Mutations in a nanobody designed against ribonuclease VapC

The target is ribonuclease VapC from Deinococci, and the sequence used may represent a single domain. The site is largely helical, with adjoining loops, and mixes hydrophobic side chains with acidic and basic ones.

Target sequence: MLTDSVSVLADTSGVLALLDKSDPAHEAAKTYLQTLIVPSTILCEVDYLASKRFGSLSARRFLASLISGRVALLNAELRDLELTYQLMERYADAEIGFVDASLIALAEHHGIRRVLTLDRRHFHFVAAPSLGYLELLP

Starting nanobody (VHH): QVQLVESGGGLVQSGDSLRLSCTASGRTSSINLMGWYRQAPGKRRELVADILNSGLTYYADSVKGRFTISRDNTKDTVYLQMNSLKPEDTAVYYCNAANPLTRVEYWGKGTQVTVSS

Modelled complex:
């Protein structure tokens, strides 16, 4: 009950909004920080974009927040990748990519209905098998 | 094996507008991010704006509200609309294409933008 109604999965755009004080969504995104869970499948993309946009210190501070446990990390496992593949195949017409599909797969397997994202388009066309369409925040 | 060709640079007066374009050719399916960097004499190259294939955009603080990046995926072309230009915008503007997951990256040769005061 509590984990289903409280936890929020982050996608790349959600994390980047948290790292950028000048982002219009920054303050709204911060309200979810205490319950935020970062999928391991977005880490390389976050590192690349944060480094290019905000500098290496910002990328390192993001990693430090995961190491310290201030932000929870959720590792993808083989069964998550299996569902990721199935979603990419099922929604090929929407051209859902690995990262978005993996987030939906982790949401499904962990019962997390809420996603912090600024990139809402892909999540409108793809439903988690049991959970259905995810709630997009902020 | 991606080639980037910029166009649209030139000399303009302060307050004018200019539109840059960058067309990608080759194995463009490997690209997920395109954008513009600029480098003024004596300064480091800096990110101006970028756009993901999804359409999500980012802008440097110095250009927010004045510059707009857009993308035509059917032509593998990105545009930078530069309004209310200032002498401080004078630089060589470089197109960049990348994939953040694989770290593949390509650069154009650059196009000069000069804004007279």
């Amino acid at each position: 009950m509590l984990t289903d109604s409280v936890s929020v999965l982050a996608d790349t755009s959600g994390v980047l909004a948290l790292l950028d004080k000048s982002d219009p969504a920054h303050e709204a995104a911060k309200t979810y920080l205490q319950t935020l869970i970062v999928p391991s499948t977005i880490l390389c993309e976050v590192d690349y974009l944060a480094s290019k946009r905000f500098g290496s210190l910002s990328a390192r501070r993001f990693l430090a927040s995961l190491i310290s446990g201030r932000v929870a990390l959720l590792n993808a496992e083989l069964r998550d990748l299996e569902l990721t593949y199935q979603l990419m195949e099922r929604y090929a017409d929407a051209e859902i990519g690995f990262v978005d599909a993996s987030l939906i797969a982790l949401a499904e397997h962990h019962g997390i209905r809420r996603v912090l994202t600024l990139d809402r388009r892909h999540f409108h066309f793809v439903a988690a098998p049991s959970l259905g369409y995810l709630e997009l925040l902020p | 094996q991606v080639q980037l060709v910029e166009s649209g640079g030139g000399l303009v007066q302060s307050g004018d507008s200019l539109r840059l374009s960058c067309t990608a050719s080759g194995r463009t399916s490997s690209i997920n991010l395109m954008g513009w960097y600029r480098q003024a004499p004596g300064k480091r190259r800096e990110l101006v704006a970028d756009i993901l294939n999804s359409g999500l955009t980012y802008y440097a603080d110095s250009v927010k509200g004045r510059f707009t990046i857009s993308r035509d995926n059917t032509k593998d072309t990105v545009y930078l609309q530069m309004n209310s230009l200032k002498p401080e915008d004078t630089a060589v503007y470089y197109c960049n294409a990348a994939n953040p997951l694989t770290r593949v990256e390509y650069w154009g040769k650059g196009t000069q933008v000069t804004v007279s005061s």

Residues are numbered sequentially along each chain, not by an antibody scheme. Target residues are always labelled as such, and all others belong to the binder. Initially, the CDR3 loop meets target D47, Y48, L49, K52 and V99, CDR2 meets target R53, F54 and D119, and the framework reaches target S22, K52 and R53.

All structures and binding effects described here are computed predictions, not experimental results. Each mutant is made from and compared with the parent, the best design up to that point.

1. S54D+Y58W+L101H alters two loops. In CDR2, S54 hydrogen-bonds to target D119 and Y58 lies against target R53 and F54, while L101 in CDR3 touches target V99. Predicted binding is reduced, and the starting design remains the parent. The model cannot place the mutant reliably. Repulsion between D54 and target D119 is conceivable, but the three effects cannot be separated.

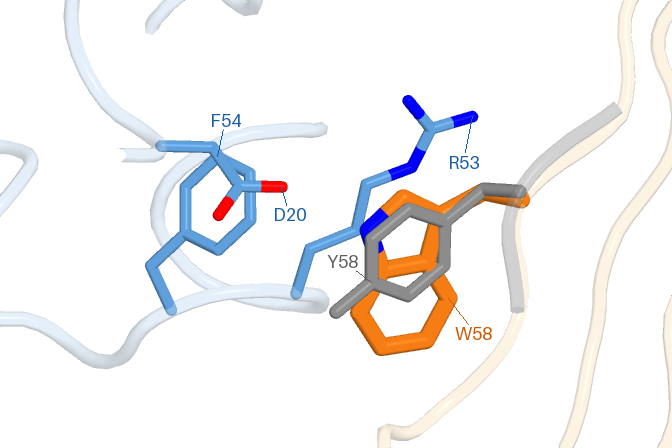
Y58W beside target D20, R53 and F54, with the old side chain in gray, the new one in orange and target residues in blue. Throughout, dashed lines are the polar contacts of just the one model drawn; the text goes by what most predictions agree on, which may be fewer bonds.

2. L33Y+Y58R+A98I replaces the ring resting on target R53 and F54 and enlarges two peripheral residues: L33 in CDR1 grazes target Y48 and L49, and A98 in CDR3 grazes target Y48. The combination is predicted to be strongly deleterious and is discarded. No dependable pose emerges. Arginine beside target R53 may be repelled, or the larger side chains may crowd the helix.

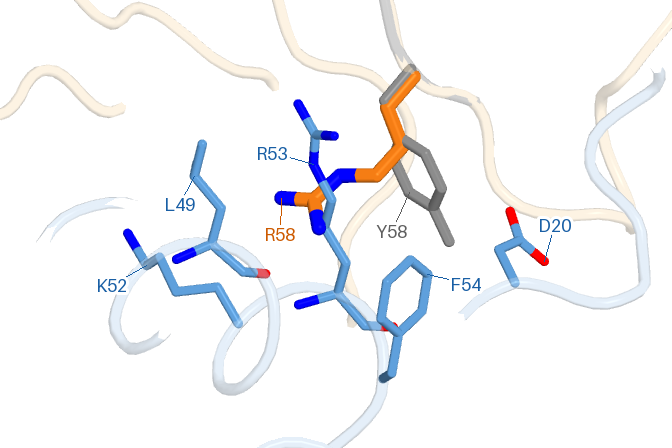
Y58R laid onto the parent's pose, near target D20, K52, R53 and F54.

3. S54D+Y58W+P100V changes the serine bonded to target D119, the tyrosine on target R53 and F54, and a CDR3 proline against target Y48 and L49. This mutant is predicted to be advantageous and becomes the parent. V100 keeps the proline's contacts and adds target E45, while W58 keeps the tyrosine's and hydrogen-bonds to target D20. L56 gains contact with target D119, and L101 leaves target V99. The gains plausibly outweigh placing D54 near the like charge of target D119, although no mutation is isolated.

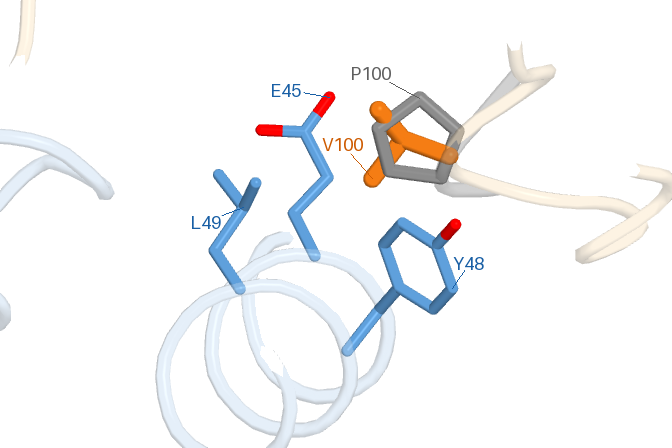
P100V with target E45, Y48 and L49.

4. L101V+R103I shortens a leucine that now has no stable contact and replaces the CDR3 arginine that forms a salt bridge with target D47 and leans on target Y48. Predicted binding is sharply reduced, so the parent stands. The complex is not modelled with confidence. Loss of the salt bridge, which isoleucine cannot form, is the likeliest cause.

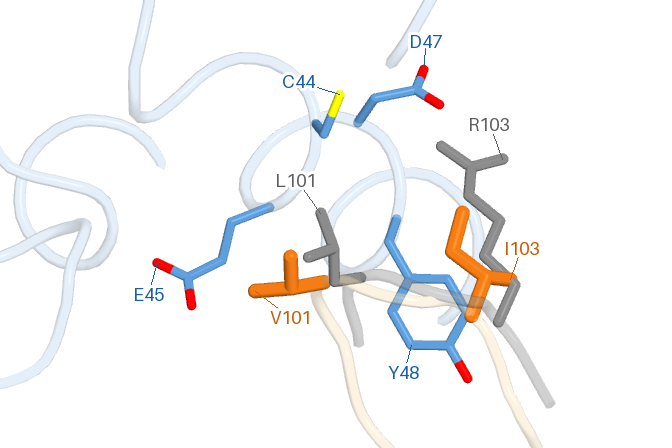
R103I and L101V with target C44, E45, D47 and Y48.

5. V100F puts an aromatic ring where valine sits against target E45, Y48 and L49. By the model, the mutant is much less likely to bind, and valine is retained. There is no reliable pose to inspect, but this single change suggests that the space against the helix is too small for phenylalanine.

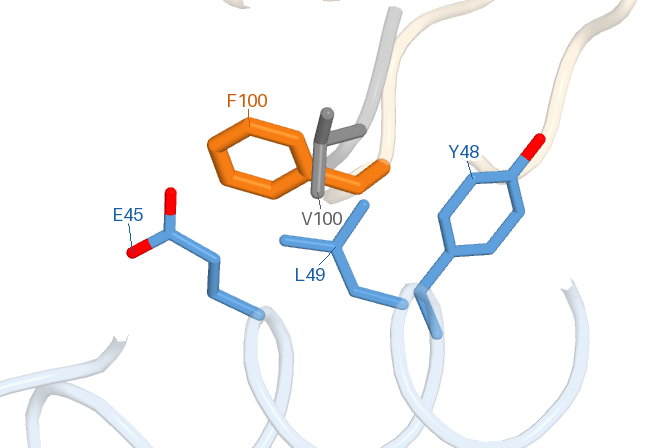
V100F among target E45, Y48 and L49.

6. W58Y+V100I makes two conservative changes, at the tryptophan contacting target D20, R53 and F54 and the valine contacting target E45, Y48 and L49. The pair is predicted to be neutral and is not carried forward. I100 touches the same residues as valine. Y58 preserves the ring packing and hydrogen-bonds to the backbone of target R53 instead of to target D20, so the interactions may be roughly equivalent.

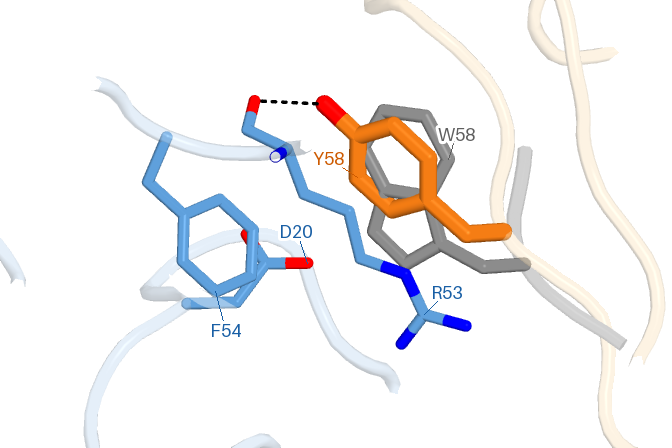
W58Y with target D20, R53 and F54.

7. V100F+L101F+E105D changes three CDR3 residues. V100 lies on target E45, Y48 and L49, L101 has no consistent partner, and E105 hydrogen-bonds to target Y48 and pairs with the charge of target K52. The set is predicted to be severely damaging and is dropped. No credible complex results. V100F could suffice to explain this, given mutant 5, so the cost of shortening E105 is unknown.

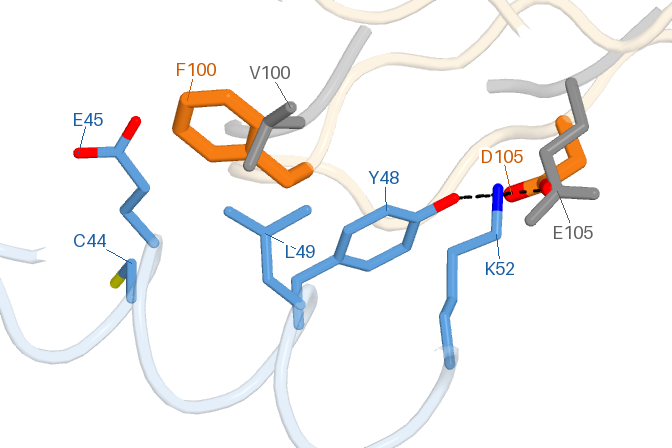
V100F and E105D with target E45, Y48, L49 and K52.

8. R103S exchanges the arginine that engages target D47 and Y48 for a small polar residue. Predicted binding is reduced, and the parent is kept. Although the mutant's placement is uncertain, serine lacks both the charge for the salt bridge and, presumably, the length to cover the tyrosine ring.

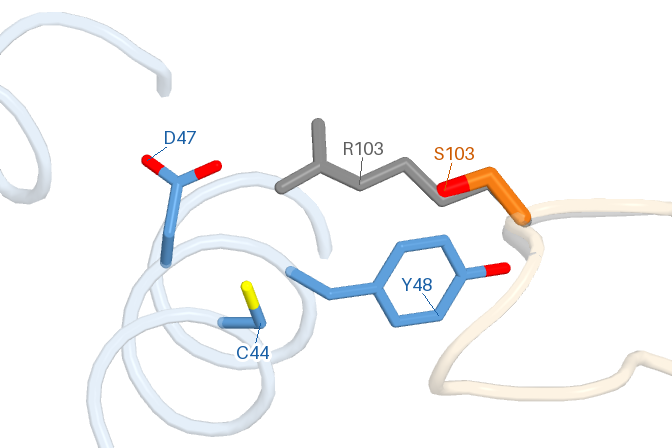
R103S with target C44, D47 and Y48.

9. D50G+L52F+L56V reworks CDR2, where D50 forms a salt bridge with target R53, L52 lightly brushes target L49, and L56 rests on target L118 and D119. The mutant is far less likely to bind, by the model, and is set aside. It has no well-defined pose. The missing charge pair is an obvious suspect, but extra bulk at 52 or shorter reach at 56 could contribute.

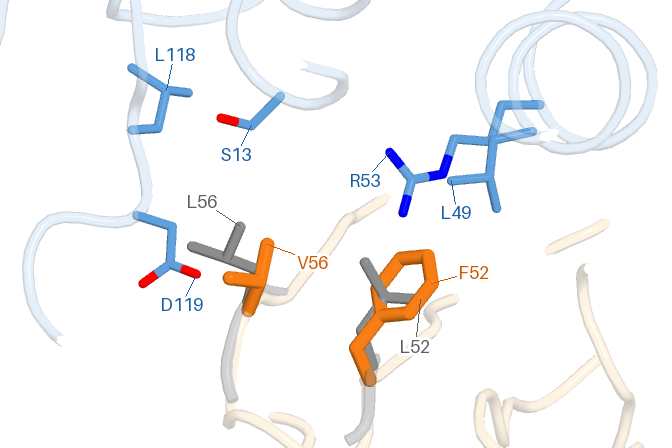
L56V and L52F laid onto the parent's pose, near target L49, R53, L118 and D119.

10. D54S+W58Y+V104I reverts two CDR2 positions and enlarges a CDR3 residue that has no stable target contact. In the parent, D54 sits against acidic target D119, and W58 contacts target D20, R53 and F54. Predicted binding is improved, and all three mutations are carried forward. S54 hydrogen-bonds to target D119 and makes a backbone hydrogen bond with target R121. Y58 keeps the packing but loses the bond to target D20, and I104 finds no steady partner. Relief of charge repulsion is a plausible explanation, though D54S is not tested alone.

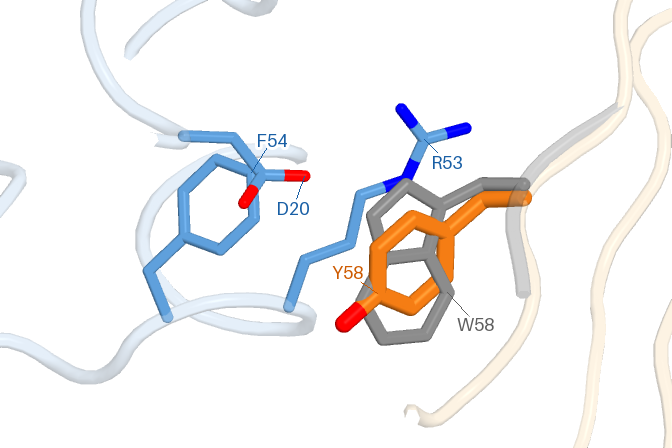
W58Y alongside target D20, R53 and F54.

11. L52G removes a CDR2 side chain that only skims target R53 in this parent. The mutation is predicted to be highly deleterious, and leucine stays. No trustworthy pose is obtained, and so slight a contact does not explain the loss. Leucine may support the loop's shape, which flexible glycine would loosen.

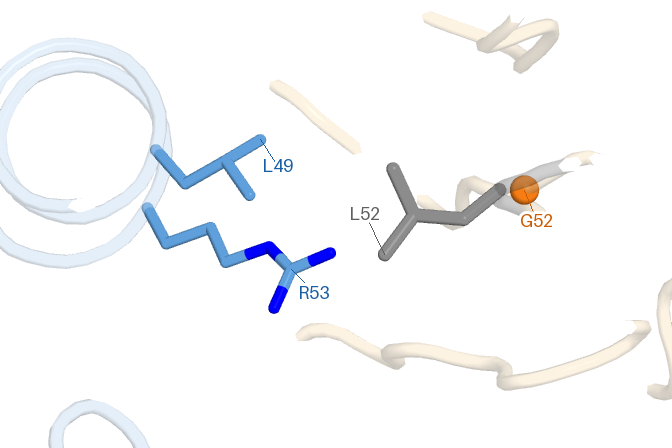
L52G with target L49 and R53.

12. R103S is now made in the current parent, where arginine still pairs with target D47 and lies along target Y48. Predicted binding is greatly reduced, and the mutation is rejected. The model again fails to settle on a complex. A loss in two backgrounds strengthens the inference that this arginine anchors CDR3.

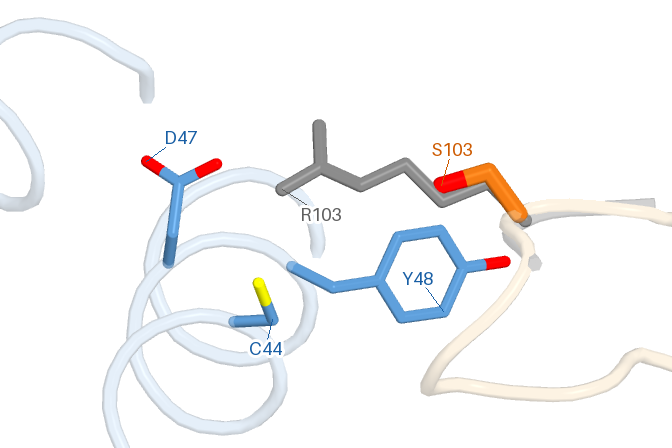
R103S laid onto the parent's pose, beside target C44, D47 and Y48.

13. L101H replaces a leucine that now rests against target E45. The change is predicted to be beneficial, and this mutant becomes the parent. Histidine keeps that contact and adds a hydrogen bond to target E45, probably suiting the acidic residue better than a hydrocarbon does. The same mutation was part of unfavorable mutant 1, suggesting that its companions or the different background mattered there.

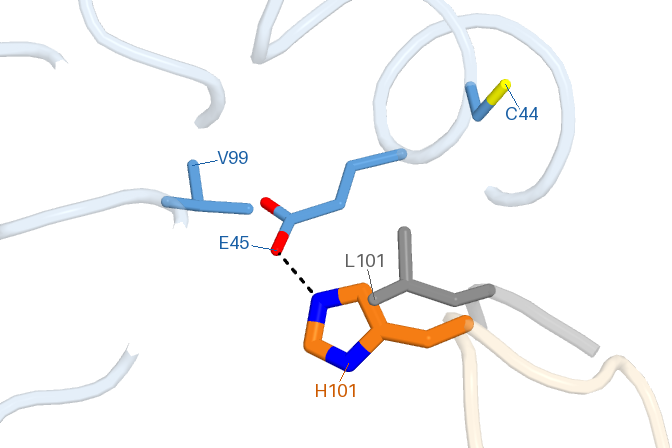
L101H with target C44, E45 and V99.

14. L56F enlarges the CDR2 leucine lying on target L118 and D119. It is predicted to be very damaging and is not adopted. F56 retains both contacts and also reaches target S13, but H101 no longer packs against target E45. The ring may shift the nanobody at the expense of CDR3, although the contacts only partly explain so large an effect.

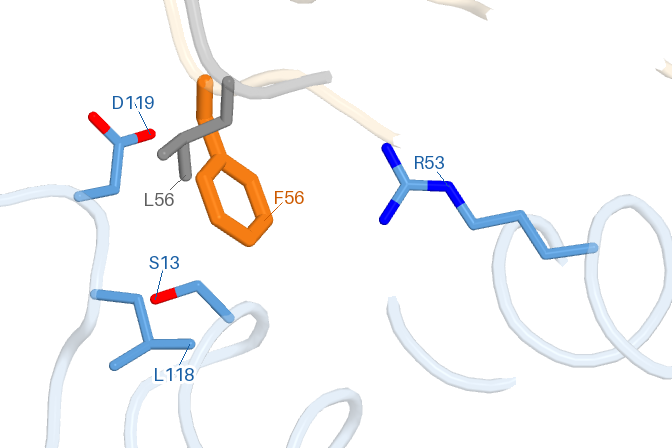
L56F with target S13, R53, L118 and D119.

15. Y58A+V100T alters two packing positions. Y58 covers target R53 and F54 and hydrogen-bonds to the backbone of the former, while V100 contacts target E45, Y48 and L49. By the model, binding is much less likely, and the parent is retained. The bound arrangement is uncertain. Alanine removes the ring and threonine brings a hydroxyl into a largely nonpolar contact, so either could be responsible.

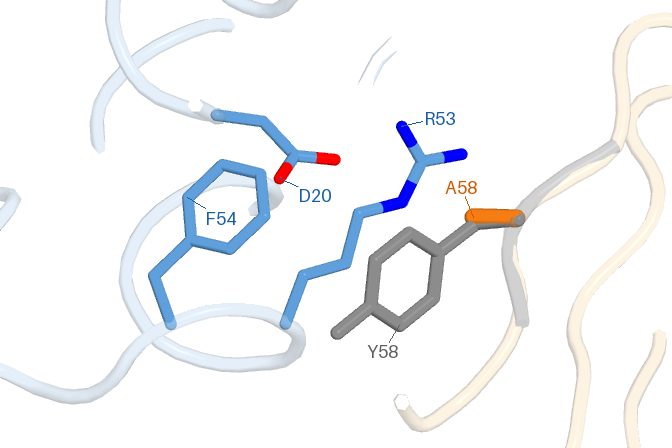
Y58A laid onto the parent's pose, near target D20, R53 and F54.

16. R103P replaces the arginine that here hydrogen-bonds to the backbone of target C44, besides engaging target D47 and Y48. Predicted binding is steeply reduced, so arginine remains. No convincing pose is found. Proline cannot supply the polar interactions and may also distort the loop.

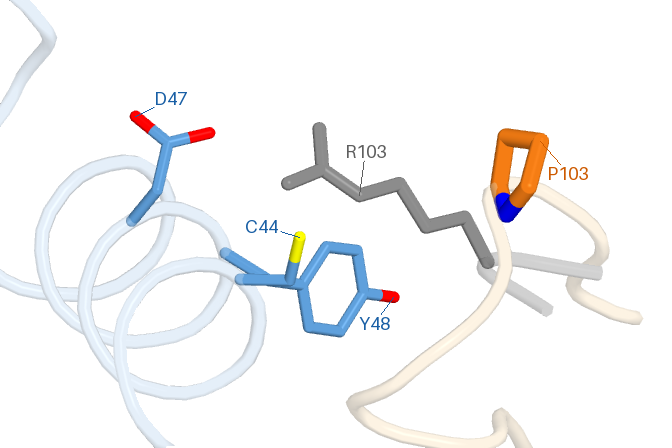
R103P laid onto the parent's pose, with target C44, D47 and Y48.

17. Y58H+H101Q changes the tyrosine on target R53 and F54 and the histidine that touches and hydrogen-bonds to target E45. Predicted binding is essentially unchanged, and the parent is kept. H58 retains the packing without the backbone bond to target R53, Q101 retains the hydrogen bond without the packing, and S54 settles against target D119. A ring at 58 and a donor at 101 appear to preserve much of what matters.

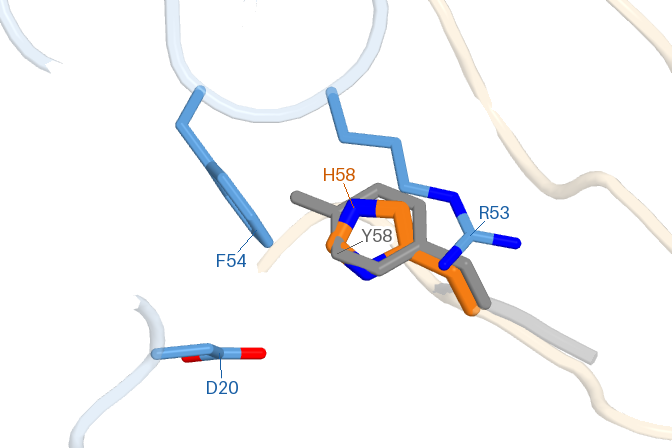
Y58H with target D20, R53 and F54.

18. L33F+Y58W enlarges the CDR1 leucine now resting on target L49 and K52 and the tyrosine on target R53 and F54. The pair is predicted to be advantageous and is adopted. F33 keeps the leucine's partners, and W58 keeps its packing while trading the backbone bond to target R53 for a hydrogen bond to target D20. L47 gains contact with target K52 and A98 with target Y48, although D61 nears the like charge of target D20. Closer packing along the helix may explain the gain, but neither mutation can be credited alone.

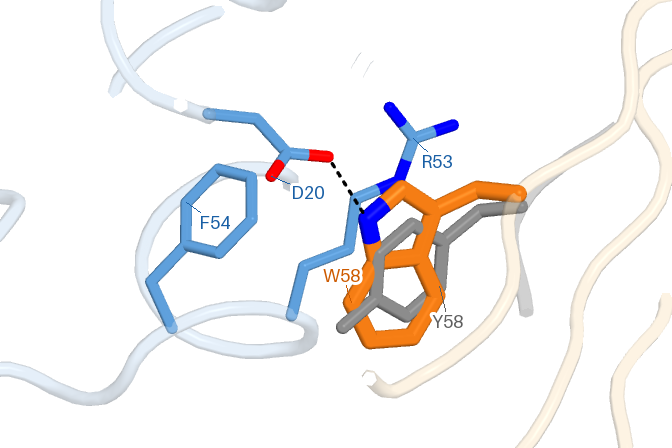
Y58W alongside target D20, R53 and F54.

Mutant 18 is the best design overall. It carries L33F+Y58W+P100V+L101H+V104I relative to the start, has a confidently modelled interface, and is predicted to be far more likely to bind than the starting nanobody.

Final sequence: QVQLVESGGGLVQSGDSLRLSCTASGRTSSINFMGWYRQAPGKRRELVADILNSGLTWYADSVKGRFTISRDNTKDTVYLQMNSLKPEDTAVYYCNAANVHTRIEYWGKGTQVTVSS

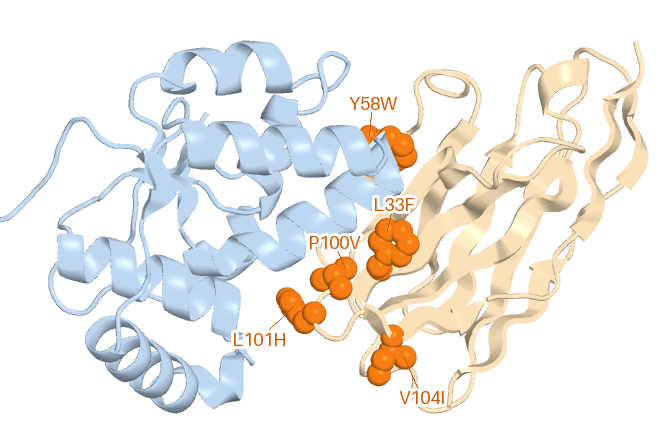
The final complex, with the target in pale blue, the binder in pale orange and side chains that differ from the start as orange spheres.

The predictions favor a binder that covers target Y48, L49 and F54 with well-fitted side chains and complements the surrounding charges. Arginine at 103, facing target D47 and Y48, has the strongest support. Position 100 suits a compact aliphatic residue, valine or isoleucine, and position 101 a hydrogen-bond donor for target E45, histidine or glutamine. Position 58 suits an aromatic ring over target R53 and F54, with tryptophan also reaching target D20. Leucine is favored at 52 and 56, serine appears preferable at 54, and phenylalanine fits at 33.

The modelled interface also retains salt bridges from D50 to target R53 and from E105 to target K52, with hydrogen bonds from Y37 and N96 to target K52 and from D61 and K64 to target S22, although none is tested individually. The predictions argue against replacing R103, placing phenylalanine at 56 or 100, or cutting L52 back to glycine. Less certainly, because the evidence comes from combined mutations, they disfavor removing the ring at 58, losing D50, or setting an acid beside target D119.